The target is an effector-associated domain-containing protein from Methylobacterium frigidaeris, possibly just one domain of it. The site spans helices and loops, combining several acidic side chains with a small nonpolar surface and a nearby lysine.

Target sequence: MGPSEPGTPHGRPSPDPVVILADLFPGGPSVTGIWERAGGDPSRLDASGDGNAQWRAALGKFRRGGGGANITAESLFAVVRDEYPKYSDLPALERALASLSPR

The binder is an antibody Fv, which starts as: VH: QVQLVQSGGGLVQPGGSLRVSCAASGFKIRWYTMDWVRQAPGKGFEWVGRSKPEYRGGTTEYAASVRGRFTISRHTSEDLLYLELNTVKTEDTAVYFCARAITDKKGPSVDRFIPAIWGQGTMVTVSS VL: DIQMTQSPSSVSASVGDRVIITCRASQGISTNLAWYQQKPGRAPRLLIYDASYLQSGVPSRFSGRGSGTEFTLTINSLQPEDFATYYCQQYDSLPLTFGGGTKVEIK

All structures and binding outcomes here are computational estimates, and none has been measured. HC and LC mark the binder's heavy and light chains, each numbered sequentially and not by an antibody scheme.

The starting interface centres on the target stretch from D82 to K86. HC Y32 and R100 engage target D82, HC Y55 and R56 reach target E83, and CDR-H3 runs alongside target E83, Y84 and P85. The light chain gathers around target K86, while HC W31 and Y55 cover a second patch around target T32. Each variant is compared with the baseline, meaning the best design so far.

Relative to the starting baseline, HC K105→P makes the predicted interaction much weaker. This CDR-H3 lysine forms a salt bridge with target D23, hydrogen bonds to its backbone, and lies against target L24, Y84 and Y87. Proline has neither the charge nor the reach for that job, and it also constrains the loop. The variant cannot be placed reliably on the target, so these explanations are inferences from the old contacts.

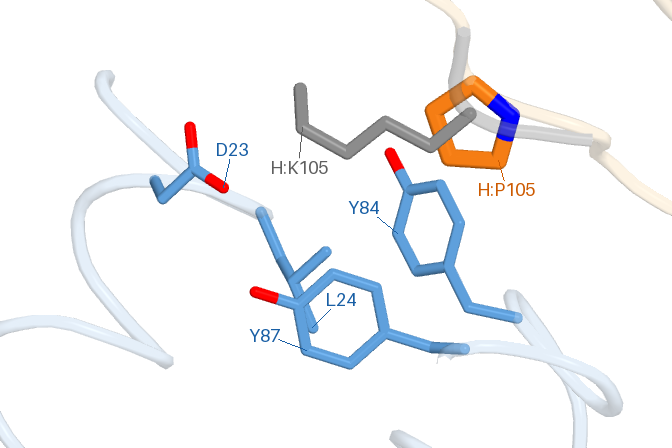
HC K105→P is laid onto the earlier pose, with the old side chain gray, the new one orange, and target D23, L24, Y84 and Y87 blue. In every panel, a dashed line is a polar contact in that particular model; the description keeps to bonds found in a majority of the models.

If LC D50→E is tested, it should come out far behind the baseline. The aspartate, in CDR-L2, sits against target K86 and pairs with its charge. Glutamate keeps that charge and adds only a methylene, yet the model finds no convincing arrangement for the complex. The exact position of the carboxylate seems to matter here.

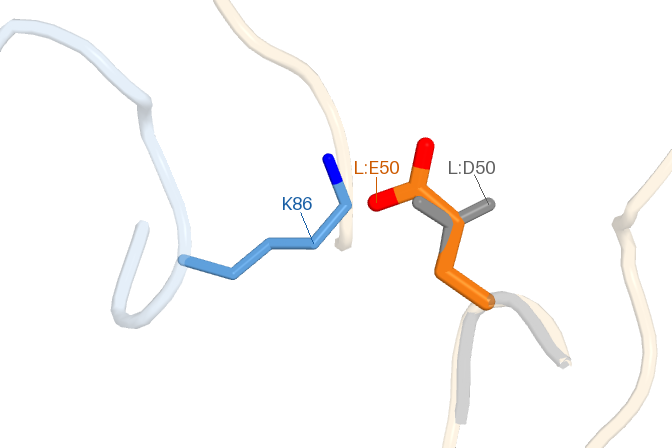
LC D50→E is superimposed on the earlier pose beside target K86.

According to the structural model, HC R100→H + LC D50→P greatly decreases binding. The original residues form salt bridges with target D82 and K86, respectively. Histidine is shorter than arginine and mostly neutral, and proline has no charge, so both pairings are probably lost. No dependable complex emerges, and the damage cannot be divided between the substitutions.

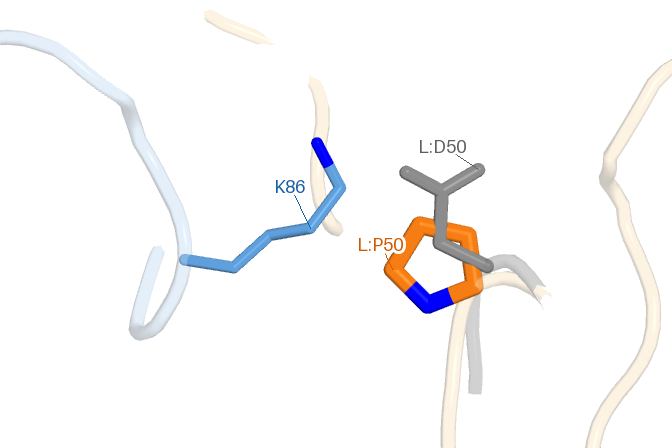
LC D50→P is shown on the earlier pose with target K86.

The interface after HC Y32→R + HC I102→Y is predicted to be more stable. In CDR-H1, the tyrosine offers target D82 a hydrogen bond, whereas arginine makes a salt bridge with it and also hydrogen bonds to its backbone. In CDR-H3, the new tyrosine rests on target P85, as the isoleucine does. A positive charge suits this acidic stretch, and aromatic rings often stack well against proline, so either could contribute. Both substitutions enter the baseline.

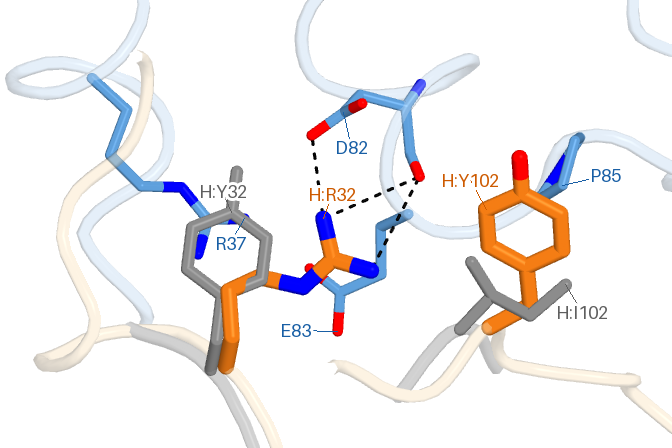
HC Y32→R + HC I102→Y is shown with target R37, D82, E83 and P85.

HC R32→G + LC D50→E is expected to strongly disfavor complex formation. Glycine removes the side chain that now pairs with target D82, and glutamate again lengthens the partner of target K86. The docking becomes uncertain. Since LC D50→E is already very damaging alone, this says little about glycine itself.

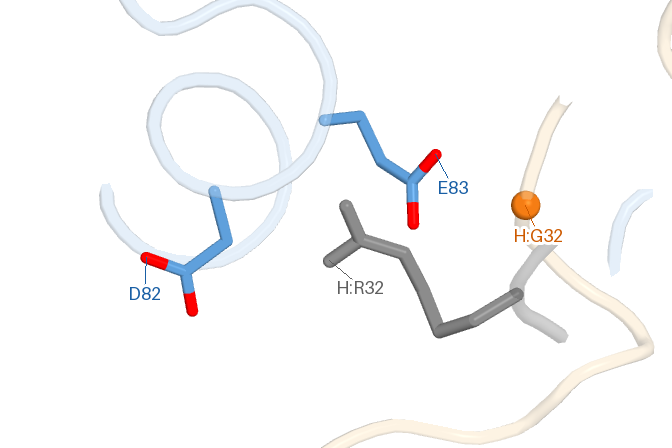
HC R32→G appears next to target D82 and E83.

The HC R56→G + HC D111→F variant is predicted to be a far worse binder than the baseline. HC R56, in CDR-H2, forms a salt bridge with target E83, and both it and HC D111 in CDR-H3 hydrogen bond to target Y84. Neither replacement side chain can make these polar contacts, and phenylalanine may crowd the area, though there is no trustworthy geometry to check that against.

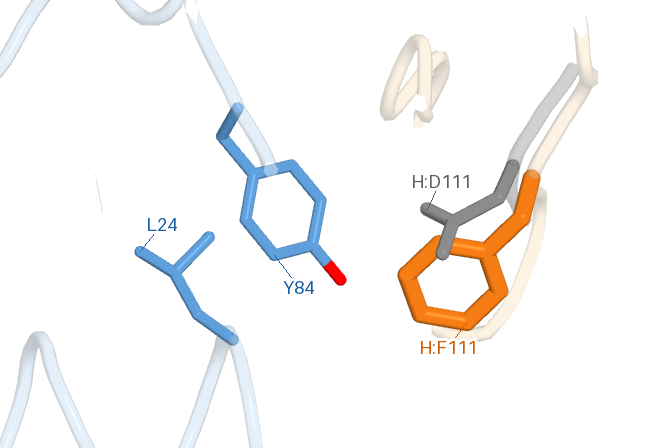
HC D111→F is drawn with target L24 and Y84.

Relative to the baseline, HC T103→A + HC D111→P makes the modelled interaction much stronger. Like threonine, alanine keeps a main-chain hydrogen bond to the backbone of target E83 and fits against target E83 and Y84. Proline gives up the hydrogen bond to target Y84 and only grazes that residue, while HC Y55 gains a contact with target F25.

These small changes do not readily explain so large a gain. Proline may stiffen CDR-H3 in a useful shape, or removing a carboxylate may help near an acidic surface. The pair is carried forward, with neither substitution credited alone.

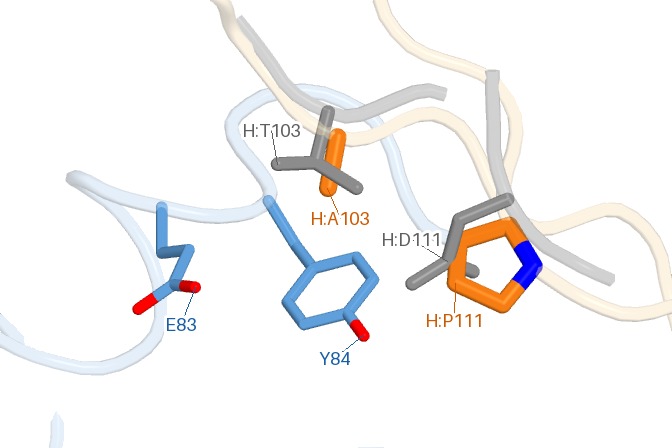
HC T103→A + HC D111→P is shown beside target E83 and Y84.

Put to the test, HC Y55→P + HC P111→R should fall far behind the new baseline. The CDR-H2 tyrosine covers target F25, V31 and T32 and hydrogen bonds to target E83. Proline is unlikely to span that surface, and arginine puts a long, charged side chain where a compact ring sits beside target Y84. Either could explain why the Fv no longer settles into a clear position.

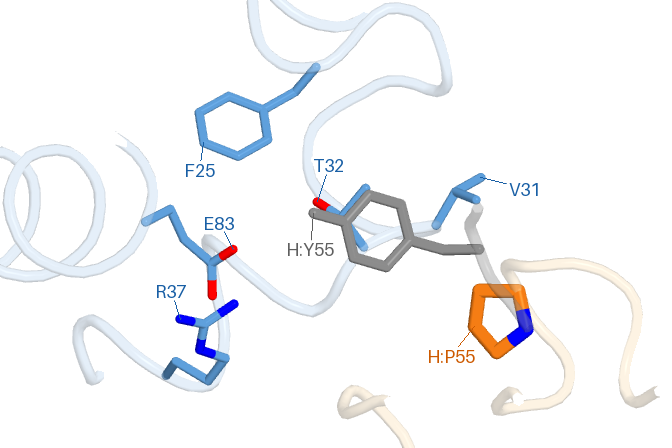
HC Y55→P is seen among target F25, V31, T32, R37 and E83.

In the model, HC Y102→P + LC Y49→L sharply decreases binding and leaves the pose unresolved. HC Y102 lies on target P85, while LC Y49, a framework residue, leans on target K86 and hydrogen bonds to its backbone. The variant strips aromatic rings from these neighbouring contacts at once, and the proline may also distort CDR-H3.

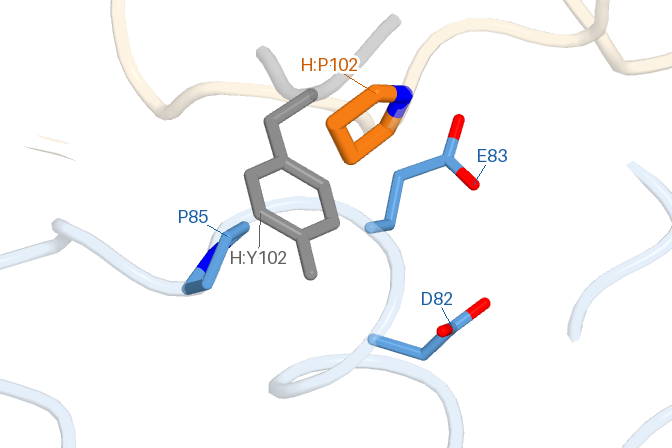
HC Y102→P is drawn with target D82, E83 and P85.

After HC A103→L + HC P111→E, the computed interface is much less stable, with no well-defined new contacts. The alanine sits where binder and target backbones meet at target E83, so leucine may be too bulky. Glutamate restores a negative charge near the acidic site and removes whatever rigidity the proline supplies.

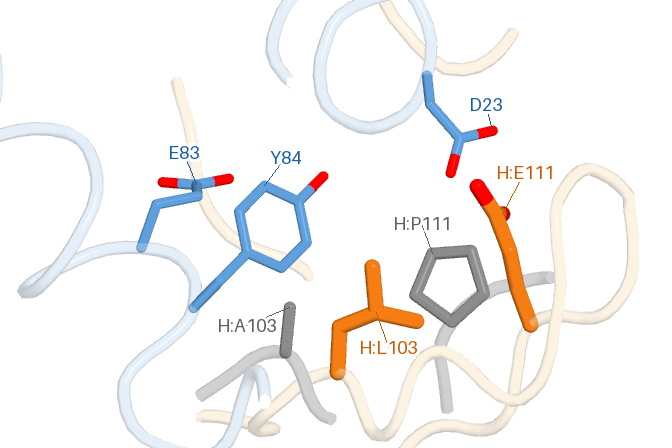
HC A103→L + HC P111→E appears with target D23, E83 and Y84.

HC R100→K + HC A103→P is predicted to heavily disfavor complex formation. Lysine retains the charge facing target D82 but lacks arginine's reach and broad hydrogen-bonding head. Proline has no amide hydrogen and restricts the main chain, which could disrupt the backbone pairing with target E83. Without a reliable structure or separate variants, both remain suspects.

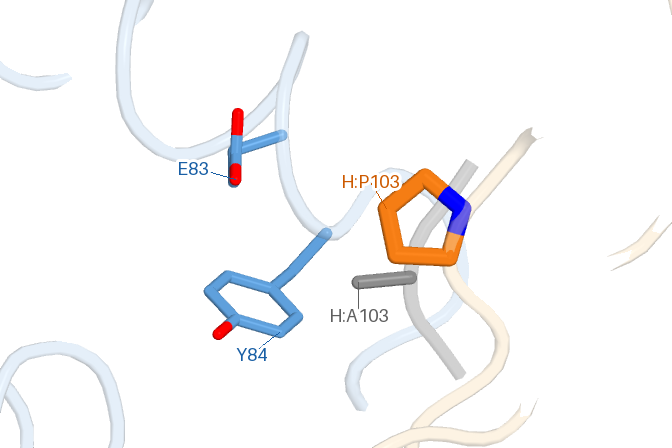
HC A103→P is shown against target E83 and Y84.

The LC Y49→F variant is a better predicted binder than the baseline. Removing the hydroxyl sacrifices the hydrogen bond to the backbone of target K86, but the ring now touches target P85 as well as K86. Presumably the hydroxyl earns little once the cost of shedding water is paid, and the plain ring fits more closely. This substitution joins the baseline.

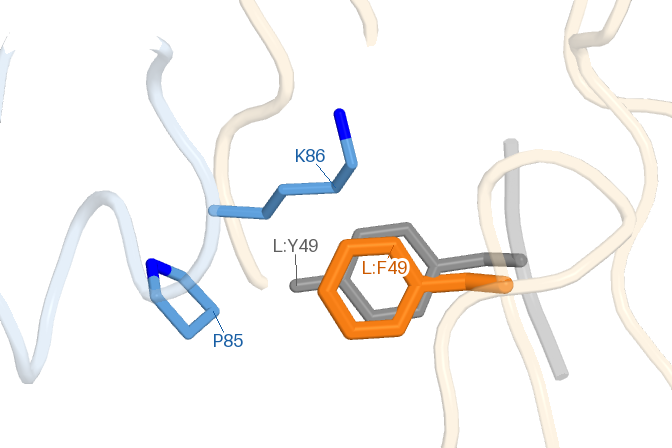
LC Y49→F is seen beside target P85 and K86.

Compared with that baseline, HC R56→N makes the predicted interaction weaker. The salt bridge to target E83 and the hydrogen bond to target Y84 disappear, and asparagine finds no lasting contact in their place. HC Y55 also loses touch with target F25. Polarity alone appears insufficient at a position where arginine supplies both length and charge.

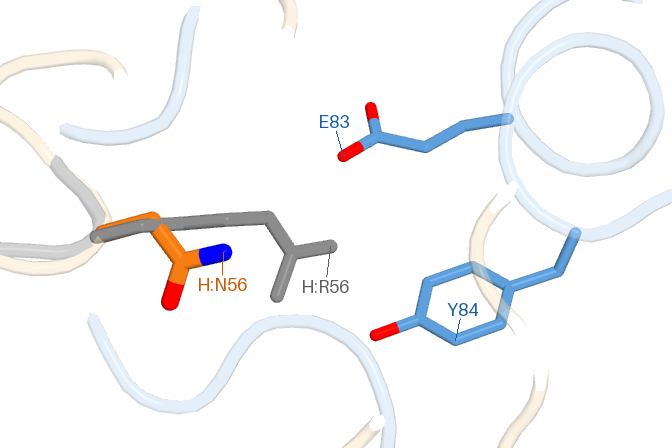
HC R56→N is drawn with target E83 and Y84.

If tested, HC W31→T + HC Y102→F should trail the baseline by a wide margin. The CDR-H1 tryptophan spreads across target T32, G33 and R37, whereas threonine only hydrogen bonds to target R37. Phenylalanine preserves the contact with target P85, and elsewhere HC K105 loses its packing against target D23. Loss of the broad indole surface is the likelier cause, although this variant does not isolate it.

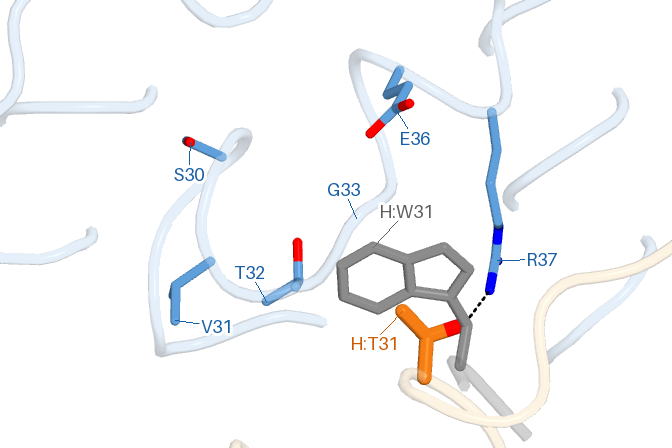
HC W31→T is shown with target S30, V31, T32, G33, E36 and R37.

The model indicates that HC W31→R greatly decreases binding, and it yields no credible placement of the Fv. Here the tryptophan is changed alone, so this position clearly matters to the prediction. Arginine is large but probably a poor substitute for a flat indole over target G33, and its charge may be repelled by target R37.

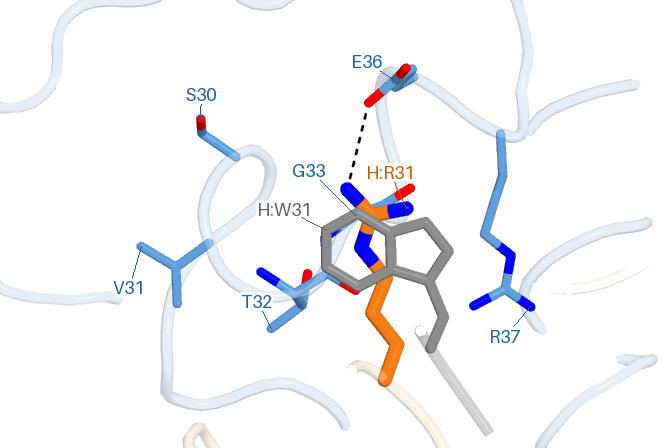
HC W31→R is shown with target S30, V31, T32, G33, E36 and R37.

The interface after HC Y102→I + HC A103→T is predicted to be less stable. Both substitutions restore starting residues. Isoleucine still meets target P85, and threonine keeps the main-chain pairing while adding a hydrogen bond to the backbone of target E83, but HC P111 loses contact with target Y84. The fit of the loop seems to count for more than the added bond. Tyrosine and alanine are preferred as a pair, though their separate shares are unknown.

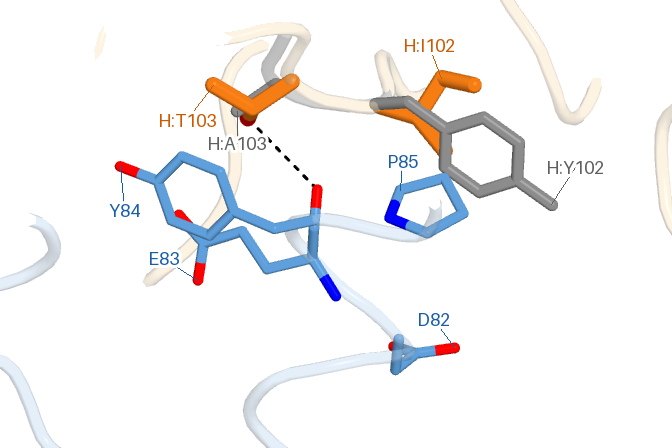
HC Y102→I + HC A103→T appears beside target D82, E83, Y84 and P85.

HC Y55→F is expected to leave complex formation essentially unaffected. The ring stays on target V31 and T32 but loses the hydrogen bond to target E83 and the contact with target F25, and HC P111 slips away from target Y84. Those contacts therefore seem dispensable or easily compensated, which cautions against using them to explain earlier outcomes. The baseline keeps its tyrosine.

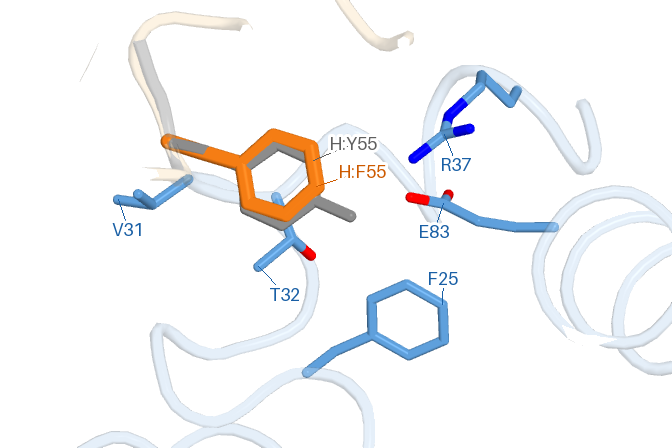
HC Y55→F is drawn among target F25, V31, T32, R37 and E83.

The best design overall carries HC Y32→R + HC I102→Y + HC T103→A + HC D111→P + LC Y49→F. Its interface is modelled with confidence, and its predicted binding is far better than that of the starting Fv.

Final sequence: VH: QVQLVQSGGGLVQPGGSLRVSCAASGFKIRWRTMDWVRQAPGKGFEWVGRSKPEYRGGTTEYAASVRGRFTISRHTSEDLLYLELNTVKTEDTAVYFCARAYADKKGPSVPRFIPAIWGQGTMVTVSS VL: DIQMTQSPSSVSASVGDRVIITCRASQGISTNLAWYQQKPGRAPRLLIFDASYLQSGVPSRFSGRGSGTEFTLTINSLQPEDFATYYCQQYDSLPLTFGGGTKVEIK

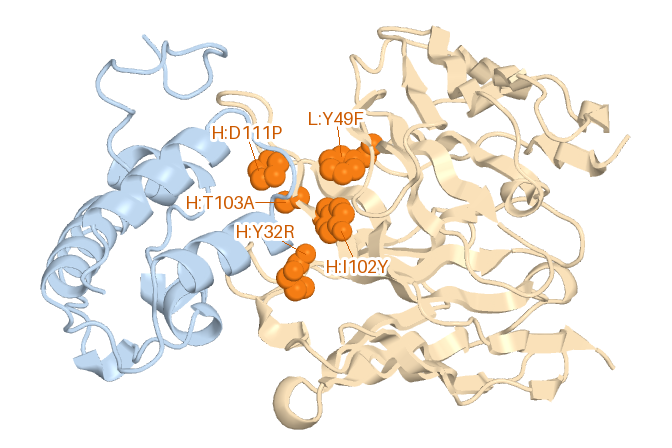
The whole final complex shows the target in pale blue and the binder in pale orange, with side chains that differ from the start as orange spheres.

Against this target, the predictions favor long, positive side chains facing the acids: HC R32 and R100 at target D82, HC R56 at target E83, and HC K105 at target D23. HC R32 is accommodated despite lying close to the like charge of target R37. The evidence is most direct for HC R56 and K105, each of which is changed alone. Opposite target K86, the preference is for the short aspartate of LC D50, with LC Y53 packed alongside.

Around those charges, the predictions favor aromatic surfaces: HC W31 over target T32, G33 and R37, tyrosine or phenylalanine at HC position 55 over target V31 and T32, HC Y102 on target P85, and LC F49 across target P85 and K86. Beside target E83 and Y84, they favor the compact combination of HC A103 and P111, with the backbone pairing intact.

The changes to avoid are shortening or neutralizing the charged partners, lengthening LC D50, putting arginine in place of HC W31, and probably adding bulk at HC positions 103 and 111. Proline features in an improvement only at HC position 111, and every variant that places it elsewhere fares much worse. An extra hydrogen bond is no guarantee of better predicted binding here, where well-placed charges and closely fitting rings appear to matter more.